Nanobody design against a bacterial winged helix DNA-binding domain-containing protein

Target, a winged helix DNA-binding domain-containing protein from Bacteria: MSNKEDIQFDYKELDDVIHARIRLAIMTILLTRGQTDFKTLKLKTNTTDGNLSTHLRKLENAKYIIVEKSFLNRKPITIYFVSDIGKKAYAIYLKRLEDLVSLNI

Starting nanobody, numbered sequentially rather than by an antibody scheme: EVQLVESGGGLVQPGGSLRLSCTASGMTLSKNLVGWYRQAPGNQRELAATILGSGNIYYADSVKGRFTISRDKNTVYLQMNSLKPEDTAVYYCHLRVFRDTGGYTEYWGQGTQVTVSS

Here is the predicted structure of the unmutated complex.
Amino acid sequence: MSNKEDIQFDYKELDDVIHARIRLAIMTILLTRGQTDFKTLKLKTNTTDGNLSTHLRKLENAKYIIVEKSFLNRKPITIYFVSDIGKKAYAIYLKRLEDLVSLNI
Amino acid sequence: EVQLVESGGGLVQPGGSLRLSCTASGMTLSKNLVGWYRQAPGNQRELAATILGSGNIYYADSVKGRFTISRDKNTVYLQMNSLKPEDTAVYYCHLRVFRDTGGYTEYWGQGTQVTVSS
């Protein structure tokens, strides 16, 4: 009995929104830690403000994260977390990546 | 149902210390915004300290350096050192749960009295 599918690798099955090192890191941090602010994301990703902001916008435009602007003691705060759509996309991405690394080359 | 129960309040002399605890029933606190507000008689409720799901912490300027917020799975703590008469207030545990569809729901405890007096 064959325990492996004979599948040609198709890179297009990897979600190209998630398949970028910083966007993968952002998604992973948010899923692990929950609601997170910009300062914490910058520290954890070790990147610049502009680069982080650009990639957060790409994730938001894909509907994978929620950007919630609110107030804490009358001071504005911005909170980032993964949407239900993003959770599903991340799970699919991980499954496709697992399939890829299980190929017997 | 989410319920928040505070404990640890009491009467203390100026310069003393107290440790407040707030235990959540029916959920974990580790991924949510949780913290402490306080209200002195005749005043509006104000933030003392809060901690995000990520672990990032916010303090009011009036308590910075004297108060320390921390948490574990189901409990948030407020260590209050170098207490002053102006710290006298009812301290409320606060939880904010953000929804995947946007917005949030807030929960409050019943409050615990802290009195700093000689």

All structures and binding outcomes here were predicted computationally, and none was measured in an experiment.

Trial 1 changed the nanobody's serine 54 to threonine in CDR2 and glycine 103 to serine in CDR3. Predicted binding was weaker, and the starting design was kept. Ser54 had hydrogen bonded through its backbone to the target's Arg33 and Gln35 and rested against Thr36, while the Gly103 backbone had bonded to target Glu68. The variant had no reliable pose. Either larger side chain may have crowded a close backbone approach.

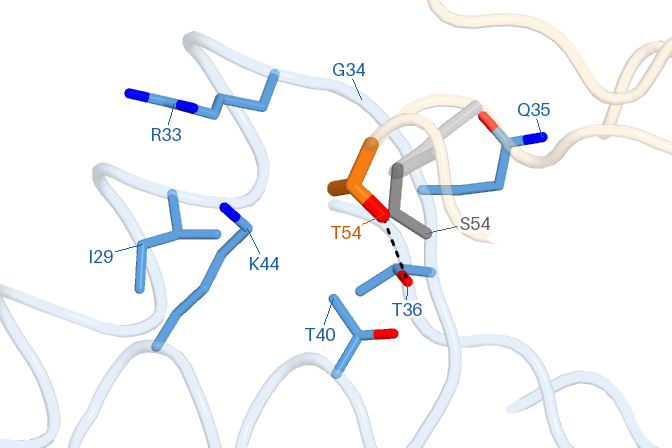
Serine 54 to threonine near target Arg33, Gln35 and Thr36, with the old side chain in gray, the new one in orange and target residues in blue. Throughout, dashed lines are the polar contacts of just the one model drawn; the discussion ignores those that don't recur across predictions.

Trial 2 changed glycine 102 to tyrosine and glycine 103 to isoleucine. The pair was predicted to be severely damaging and was dropped. Gly102 had only grazed the target's Glu68, to which Gly103 bonded, and the variant could not be placed with confidence. Two bulky residues may have denied CDR3 the turn it needed there.

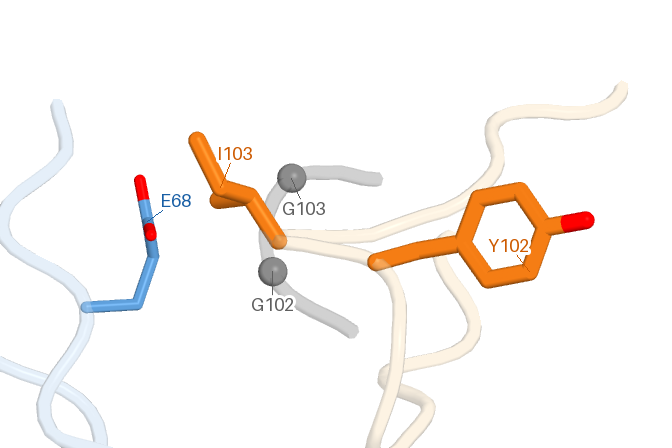
Glycine 102 to tyrosine and glycine 103 to isoleucine beside target Glu68.

In trial 3, leucine 33 to asparagine in CDR1 made predicted binding much weaker and was discarded. Leu33 had no consistent target contact, so lost contacts did not explain why the pose became uncertain. Its hydrophobic side chain may have supported the neighboring binding loops.

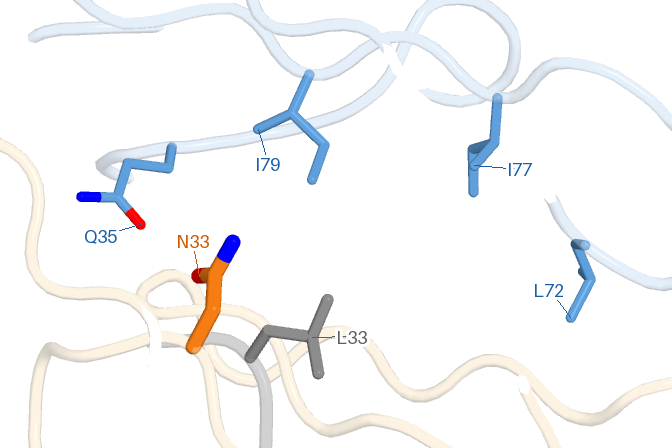
Leucine 33 to asparagine near target Gln35, Leu72, Ile77 and Ile79.

Trial 4, lysine 31 to asparagine in CDR1, was predicted to be tolerated but brought no gain, so the starting design remained the best design so far. Lys31 had bonded to the backbone of the target's Leu31 and lain against Gly34. Asn31 instead made a backbone hydrogen bond to target Gln35, perhaps offsetting those losses and that of the bond between framework Gln44 and target Arg74.

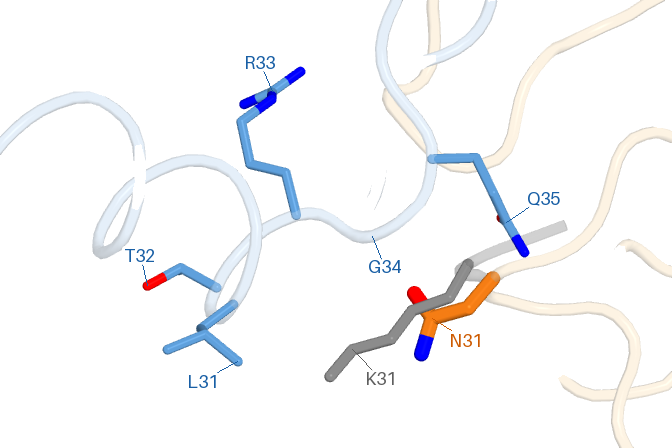
Lysine 31 to asparagine near target Leu31, Gly34 and Gln35.

Trial 5 combined arginine 96 to tyrosine with aspartate 100 to lysine, both in CDR3. Predicted binding was far weaker, and neither was kept. Arg96 had hydrogen bonded to the backbone of the target's Phe71, and Asp100 had sat against the like-charged target Asp84. Lysine might have been expected to suit that acid, but no dependable pose emerged, and its effect could not be separated from the loss of arginine.

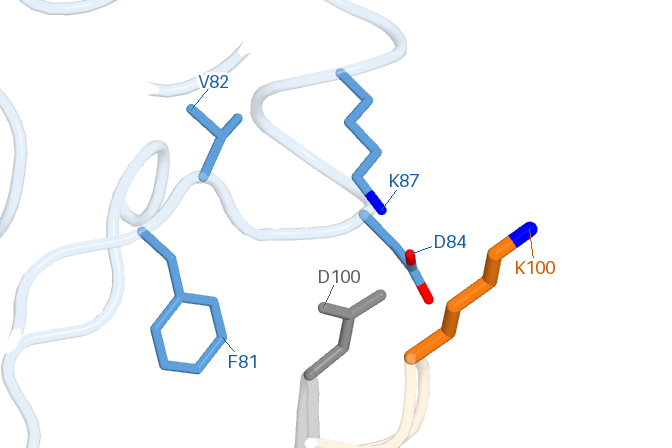
Aspartate 100 to lysine near target Val82, Asp84 and Lys87, with the variant laid onto the earlier design's pose.

Trial 6 changed asparagine 56 to glycine in CDR2 and aspartate 100 to glutamine. Predicted binding was stronger, and this became the best design so far. Gly56 gave up asparagine's hydrogen bond to the target's Asp37 and only brushed Thr40. Gln100 packed against target Ile66, Ser83 and Asp84 and bonded to the backbones of Val82 and Asp84. The nanobody's Gly53 also gained a backbone-to-backbone bond with target Gln35. Replacing a repelling charge with a longer, neutral hydrogen bond donor plausibly helped, though neither substitution was tested alone.

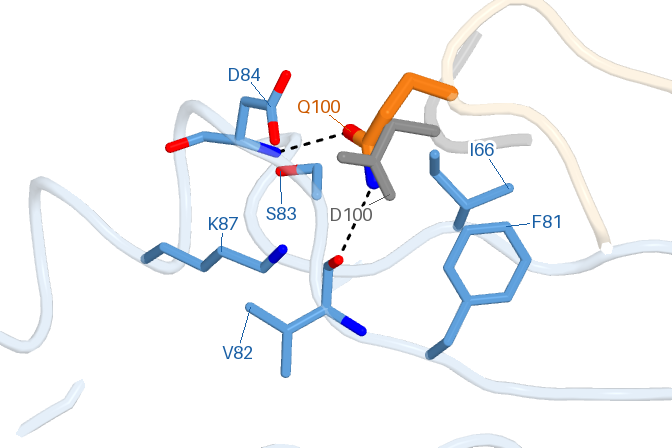
Aspartate 100 to glutamine among target Ile66, Val82, Ser83 and Asp84.

Trial 7 paired leucine 33 to arginine with leucine 52 to glycine in CDR2. This was predicted to be highly damaging and was not carried forward. In the best design so far, the Leu33 backbone bonded to the target's Gln35, and Leu52 packed against target Thr36, Asp37 and Ile79. The variant's placement was uncertain. Adding a charge and removing a side chain probably disrupted a small hydrophobic patch.

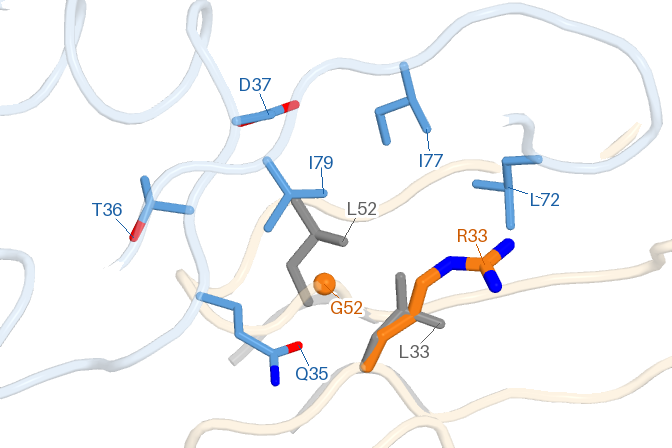
Leucine 33 to arginine and leucine 52 to glycine near target Gln35, Thr36, Asp37 and Ile79, with the variant laid onto the earlier design's pose.

In trial 8, glycine 53 to aspartate in CDR2 and tyrosine 104 to leucine in CDR3 together gave much weaker predicted binding and were rejected. Gly53 had paired its backbone with that of the target's Gln35, whereas Tyr104 had scarcely reached target Ser70. No trustworthy pose resulted. A charged side chain at the tight backbone contact was a plausible cause, though Tyr104 could have mattered to the loop's shape.

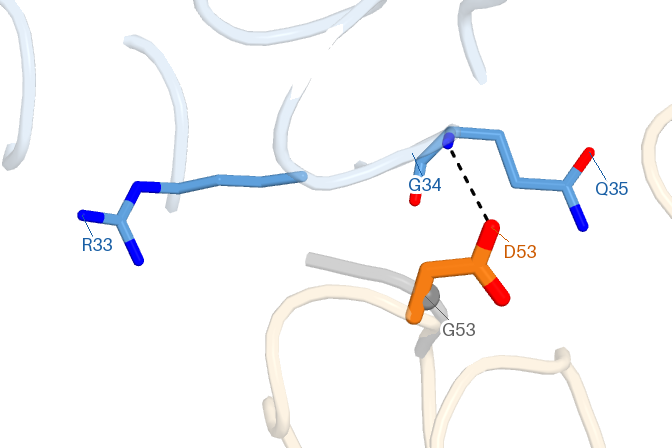
Glycine 53 to aspartate near target Arg33, Gly34 and Gln35.

Trial 9, serine 54 to glycine, was predicted to be advantageous and joined Gly56 and Gln100 in the best design so far. Gly54 kept the backbone bond with the target's Gln35 but lost serine's backbone bond with Arg33 and its packing on Thr36. Elsewhere, the Gly56 backbone gained a bond to target Thr40, and Phe98 in CDR3 reached target Ser70. Glycine's flexibility may have let CDR2 settle more comfortably.

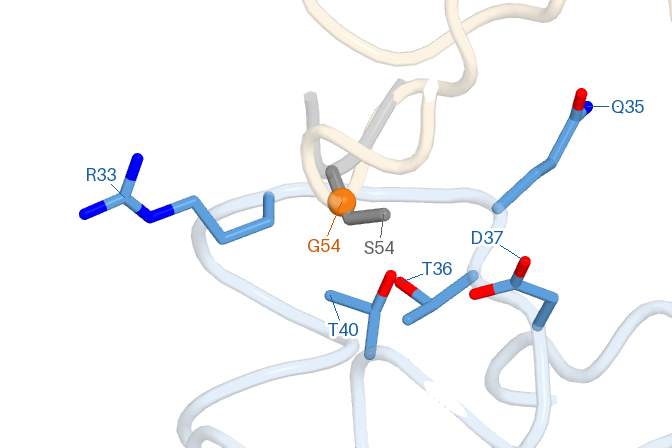
Serine 54 to glycine near target Arg33, Gln35, Thr36 and Thr40.

Trial 10 changed leucine 52 to alanine and glycine 55 to proline. Predicted binding became far weaker, so both were set aside. Leu52 had packed against the target's Asp37 and Ile79, while Ala52 hardly touched even Gln35. Pro55 pressed on target Thr40, which glycine had only skimmed. In CDR1, Lys31 lost its packing on target Arg33, and Asn32 and Leu33 lost their bonds to target Gln35. Less bulk at 52, a stiffer turn, or both may have unsettled the adjacent loop.

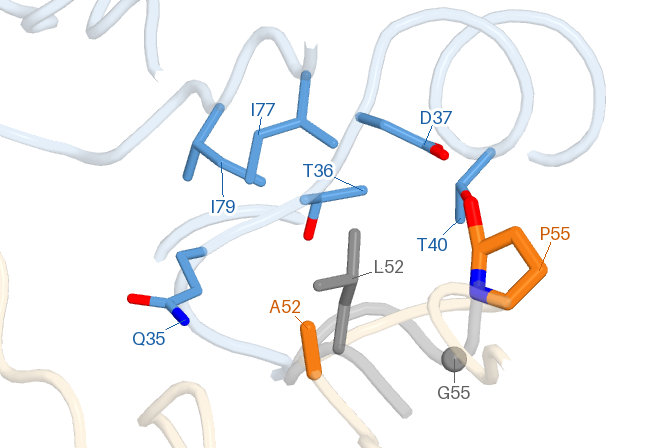
Leucine 52 to alanine and glycine 55 to proline near target Gln35, Asp37, Thr40 and Ile79.

Trial 11 introduced lysine 31 to valine and glycine 53 to tyrosine, which were predicted to be very damaging and were not retained. Lys31 had contacted the target's Leu31, Arg33 and Gly34, and both original residues had made backbone bonds with target Gln35. The replacements made only glancing contacts. The nanobody shifted, and Leu33 and Phe98 lost their hold on target Gln35, as did Gln44 on target Arg74. The tyrosine ring may not have fitted where glycine had been, although valine could have shared the blame.

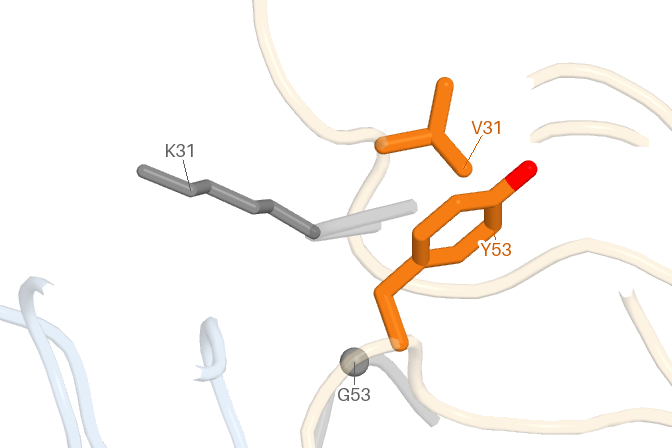
Lysine 31 to valine and glycine 53 to tyrosine, with the old binder laid onto the new pose and no target residue close enough to draw.

Trial 12 applied lysine 31 to asparagine to the best design so far. Predicted binding was weaker, and lysine stayed. Of lysine's contacts with the target's Leu31, Arg33, Gly34 and Gln35, Asn31 kept only Gly34. Leu52 gained packing on target Thr36, but Gly56 lost its bond to target Thr40 and Phe98 its contact with target Ser70. Unlike in trial 4, asparagine made no compensating bond to Gln35, which may explain why the same substitution fared differently.

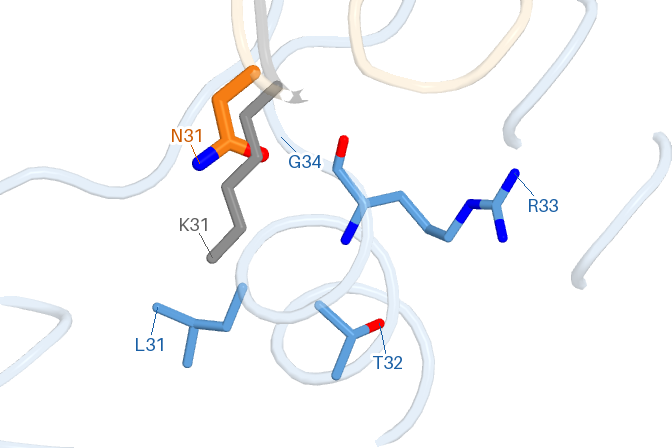
Lysine 31 to asparagine near target Leu31, Arg33 and Gly34.

In trial 13, phenylalanine 98 to leucine left predicted binding about unchanged and was not adopted. Leu98 preserved the packing on the target's Gln35, Glu68, Ile79 and Phe81, missing only Ser70. Leu52 again gained target Thr36, and Gly56 lost its bond to target Thr40. This site appeared to need hydrophobic bulk more than an aromatic ring.

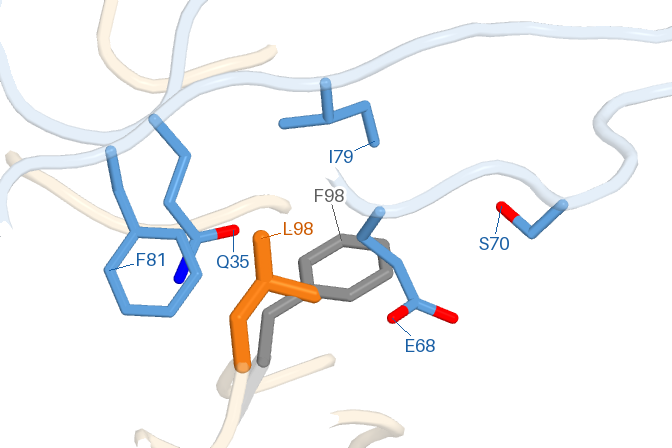
Phenylalanine 98 to leucine among target Gln35, Glu68, Ser70, Ile79 and Phe81.

Trial 14 changed leucine 52 to asparagine and arginine 96 to serine. Much weaker binding was predicted, and the best design so far stood. Leu52 had packed on the target's Asp37 and Ile79, and Arg96 had bonded to target Ser70 and the Phe71 backbone. The variant lacked a credible pose. Asparagine was probably a poor neighbor for the nonpolar Ile79, and serine too short to replace arginine's bonds, but their effects were not separated.

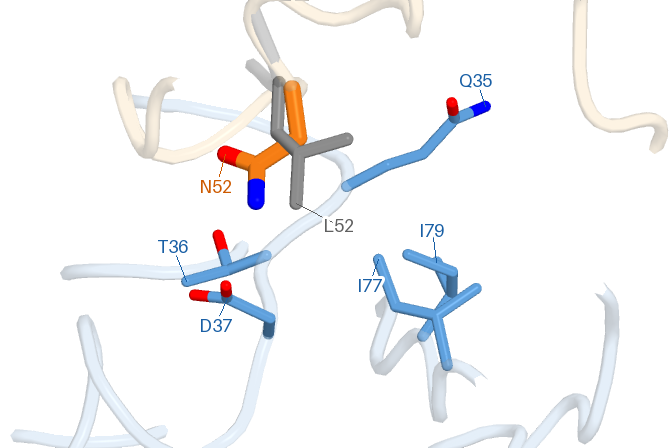
Leucine 52 to asparagine near target Thr36, Asp37 and Ile79, with the variant laid onto the earlier design's pose.

Trial 15 combined asparagine 32 to glycine in CDR1 with leucine 52 to valine. The pair was predicted to be advantageous and entered the best design so far. Gly32 lost asparagine's bond to the target's Gln35, and Val52 packed on target Thr36 instead of Asp37 and Ile79. The nanobody's Leu33 now covered target Ile79, while Gly53 and Gly54 gained backbone bonds to target Thr36 and Arg33, respectively. Lys31 lost its contacts with target Leu31, Arg33 and Gly34. The two smaller residues may jointly have let the loops reseat while keeping the patch hydrophobic.

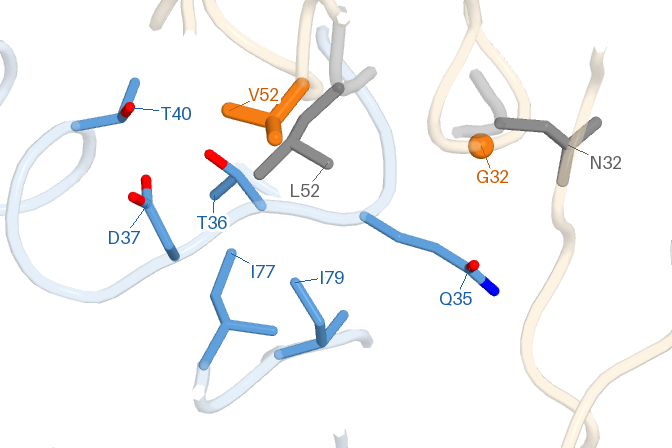
Asparagine 32 to glycine and leucine 52 to valine near target Gln35, Thr36, Asp37 and Ile79.

Trial 16, glycine 53 to proline, made predicted binding far weaker and was discarded. Gly53 had bonded through its backbone to the target's Gln35 and Thr36. In a shifted pose, Pro53 instead bonded to target Ser70 and packed on Ile79. Leu33, Val52 and Gly54 lost their respective contacts with target Ile79, Thr36 and Arg33. Proline's rigid ring and missing backbone NH probably prevented the original pairing.

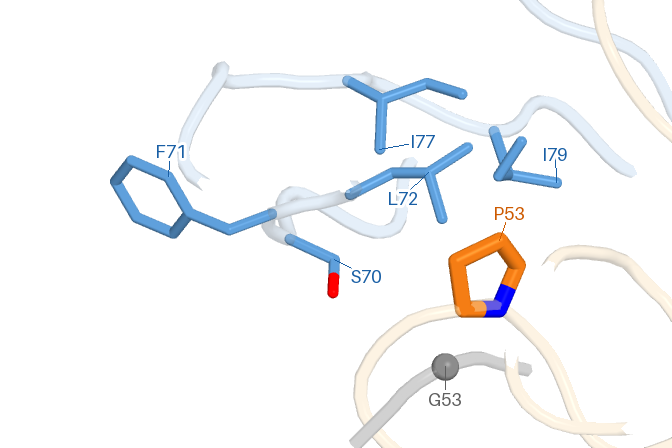
Glycine 53 to proline near target Ser70, Leu72 and Ile79, with the old binder laid onto the new pose.

The best design overall came from trial 15 and carried Gly32, Val52, Gly54, Gly56 and Gln100. Its interface was modelled with confidence, and its predicted binding was much stronger than that of the starting nanobody.

Final sequence: EVQLVESGGGLVQPGGSLRLSCTASGMTLSKGLVGWYRQAPGNQRELAATIVGGGGIYYADSVKGRFTISRDKNTVYLQMNSLKPEDTAVYYCHLRVFRQTGGYTEYWGQGTQVTVSS

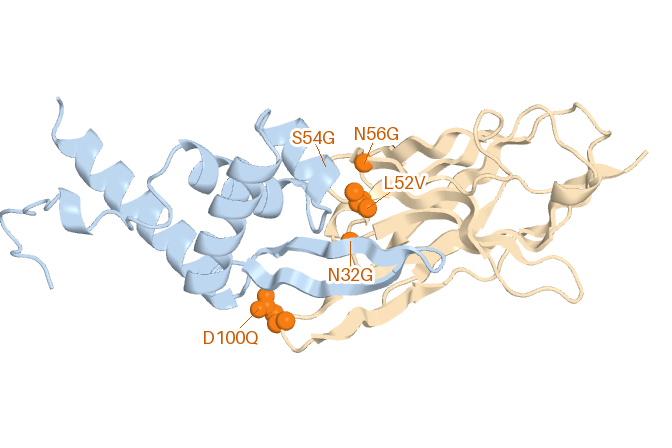
The final complex, with the target in pale blue, the nanobody in pale orange and side chains that differ from the start as orange spheres.

For this target, the predictions favored a small, flexible CDR2 turn, with Gly53 and Gly54 bonding through their backbones to the target's Arg33, Gln35 and Thr36. They favored hydrophobic side chains around it: Leu33 on target Ile79, valine or leucine at 52, and phenylalanine or leucine at 98 against target Ile79 and Phe81. Neutral Gln100 suited the backbone near target Val82 and Asp84, while Arg96 and Gly103 supplied hydrogen bonds to target Phe71 and Glu68. Leu47, Thr50 and Tyr58 packed around target Leu72, with Tyr58 also bonding to Asp37, though these three were never varied.

The predictions most directly disfavored asparagine at nanobody position 33 and proline at 53. On the less certain evidence of paired substitutions, they also argued against a charge at 33 or 100, a tiny or polar residue at 52, replacing Arg96, and adding bulk or rigidity at positions 53 to 55, 102 and 103.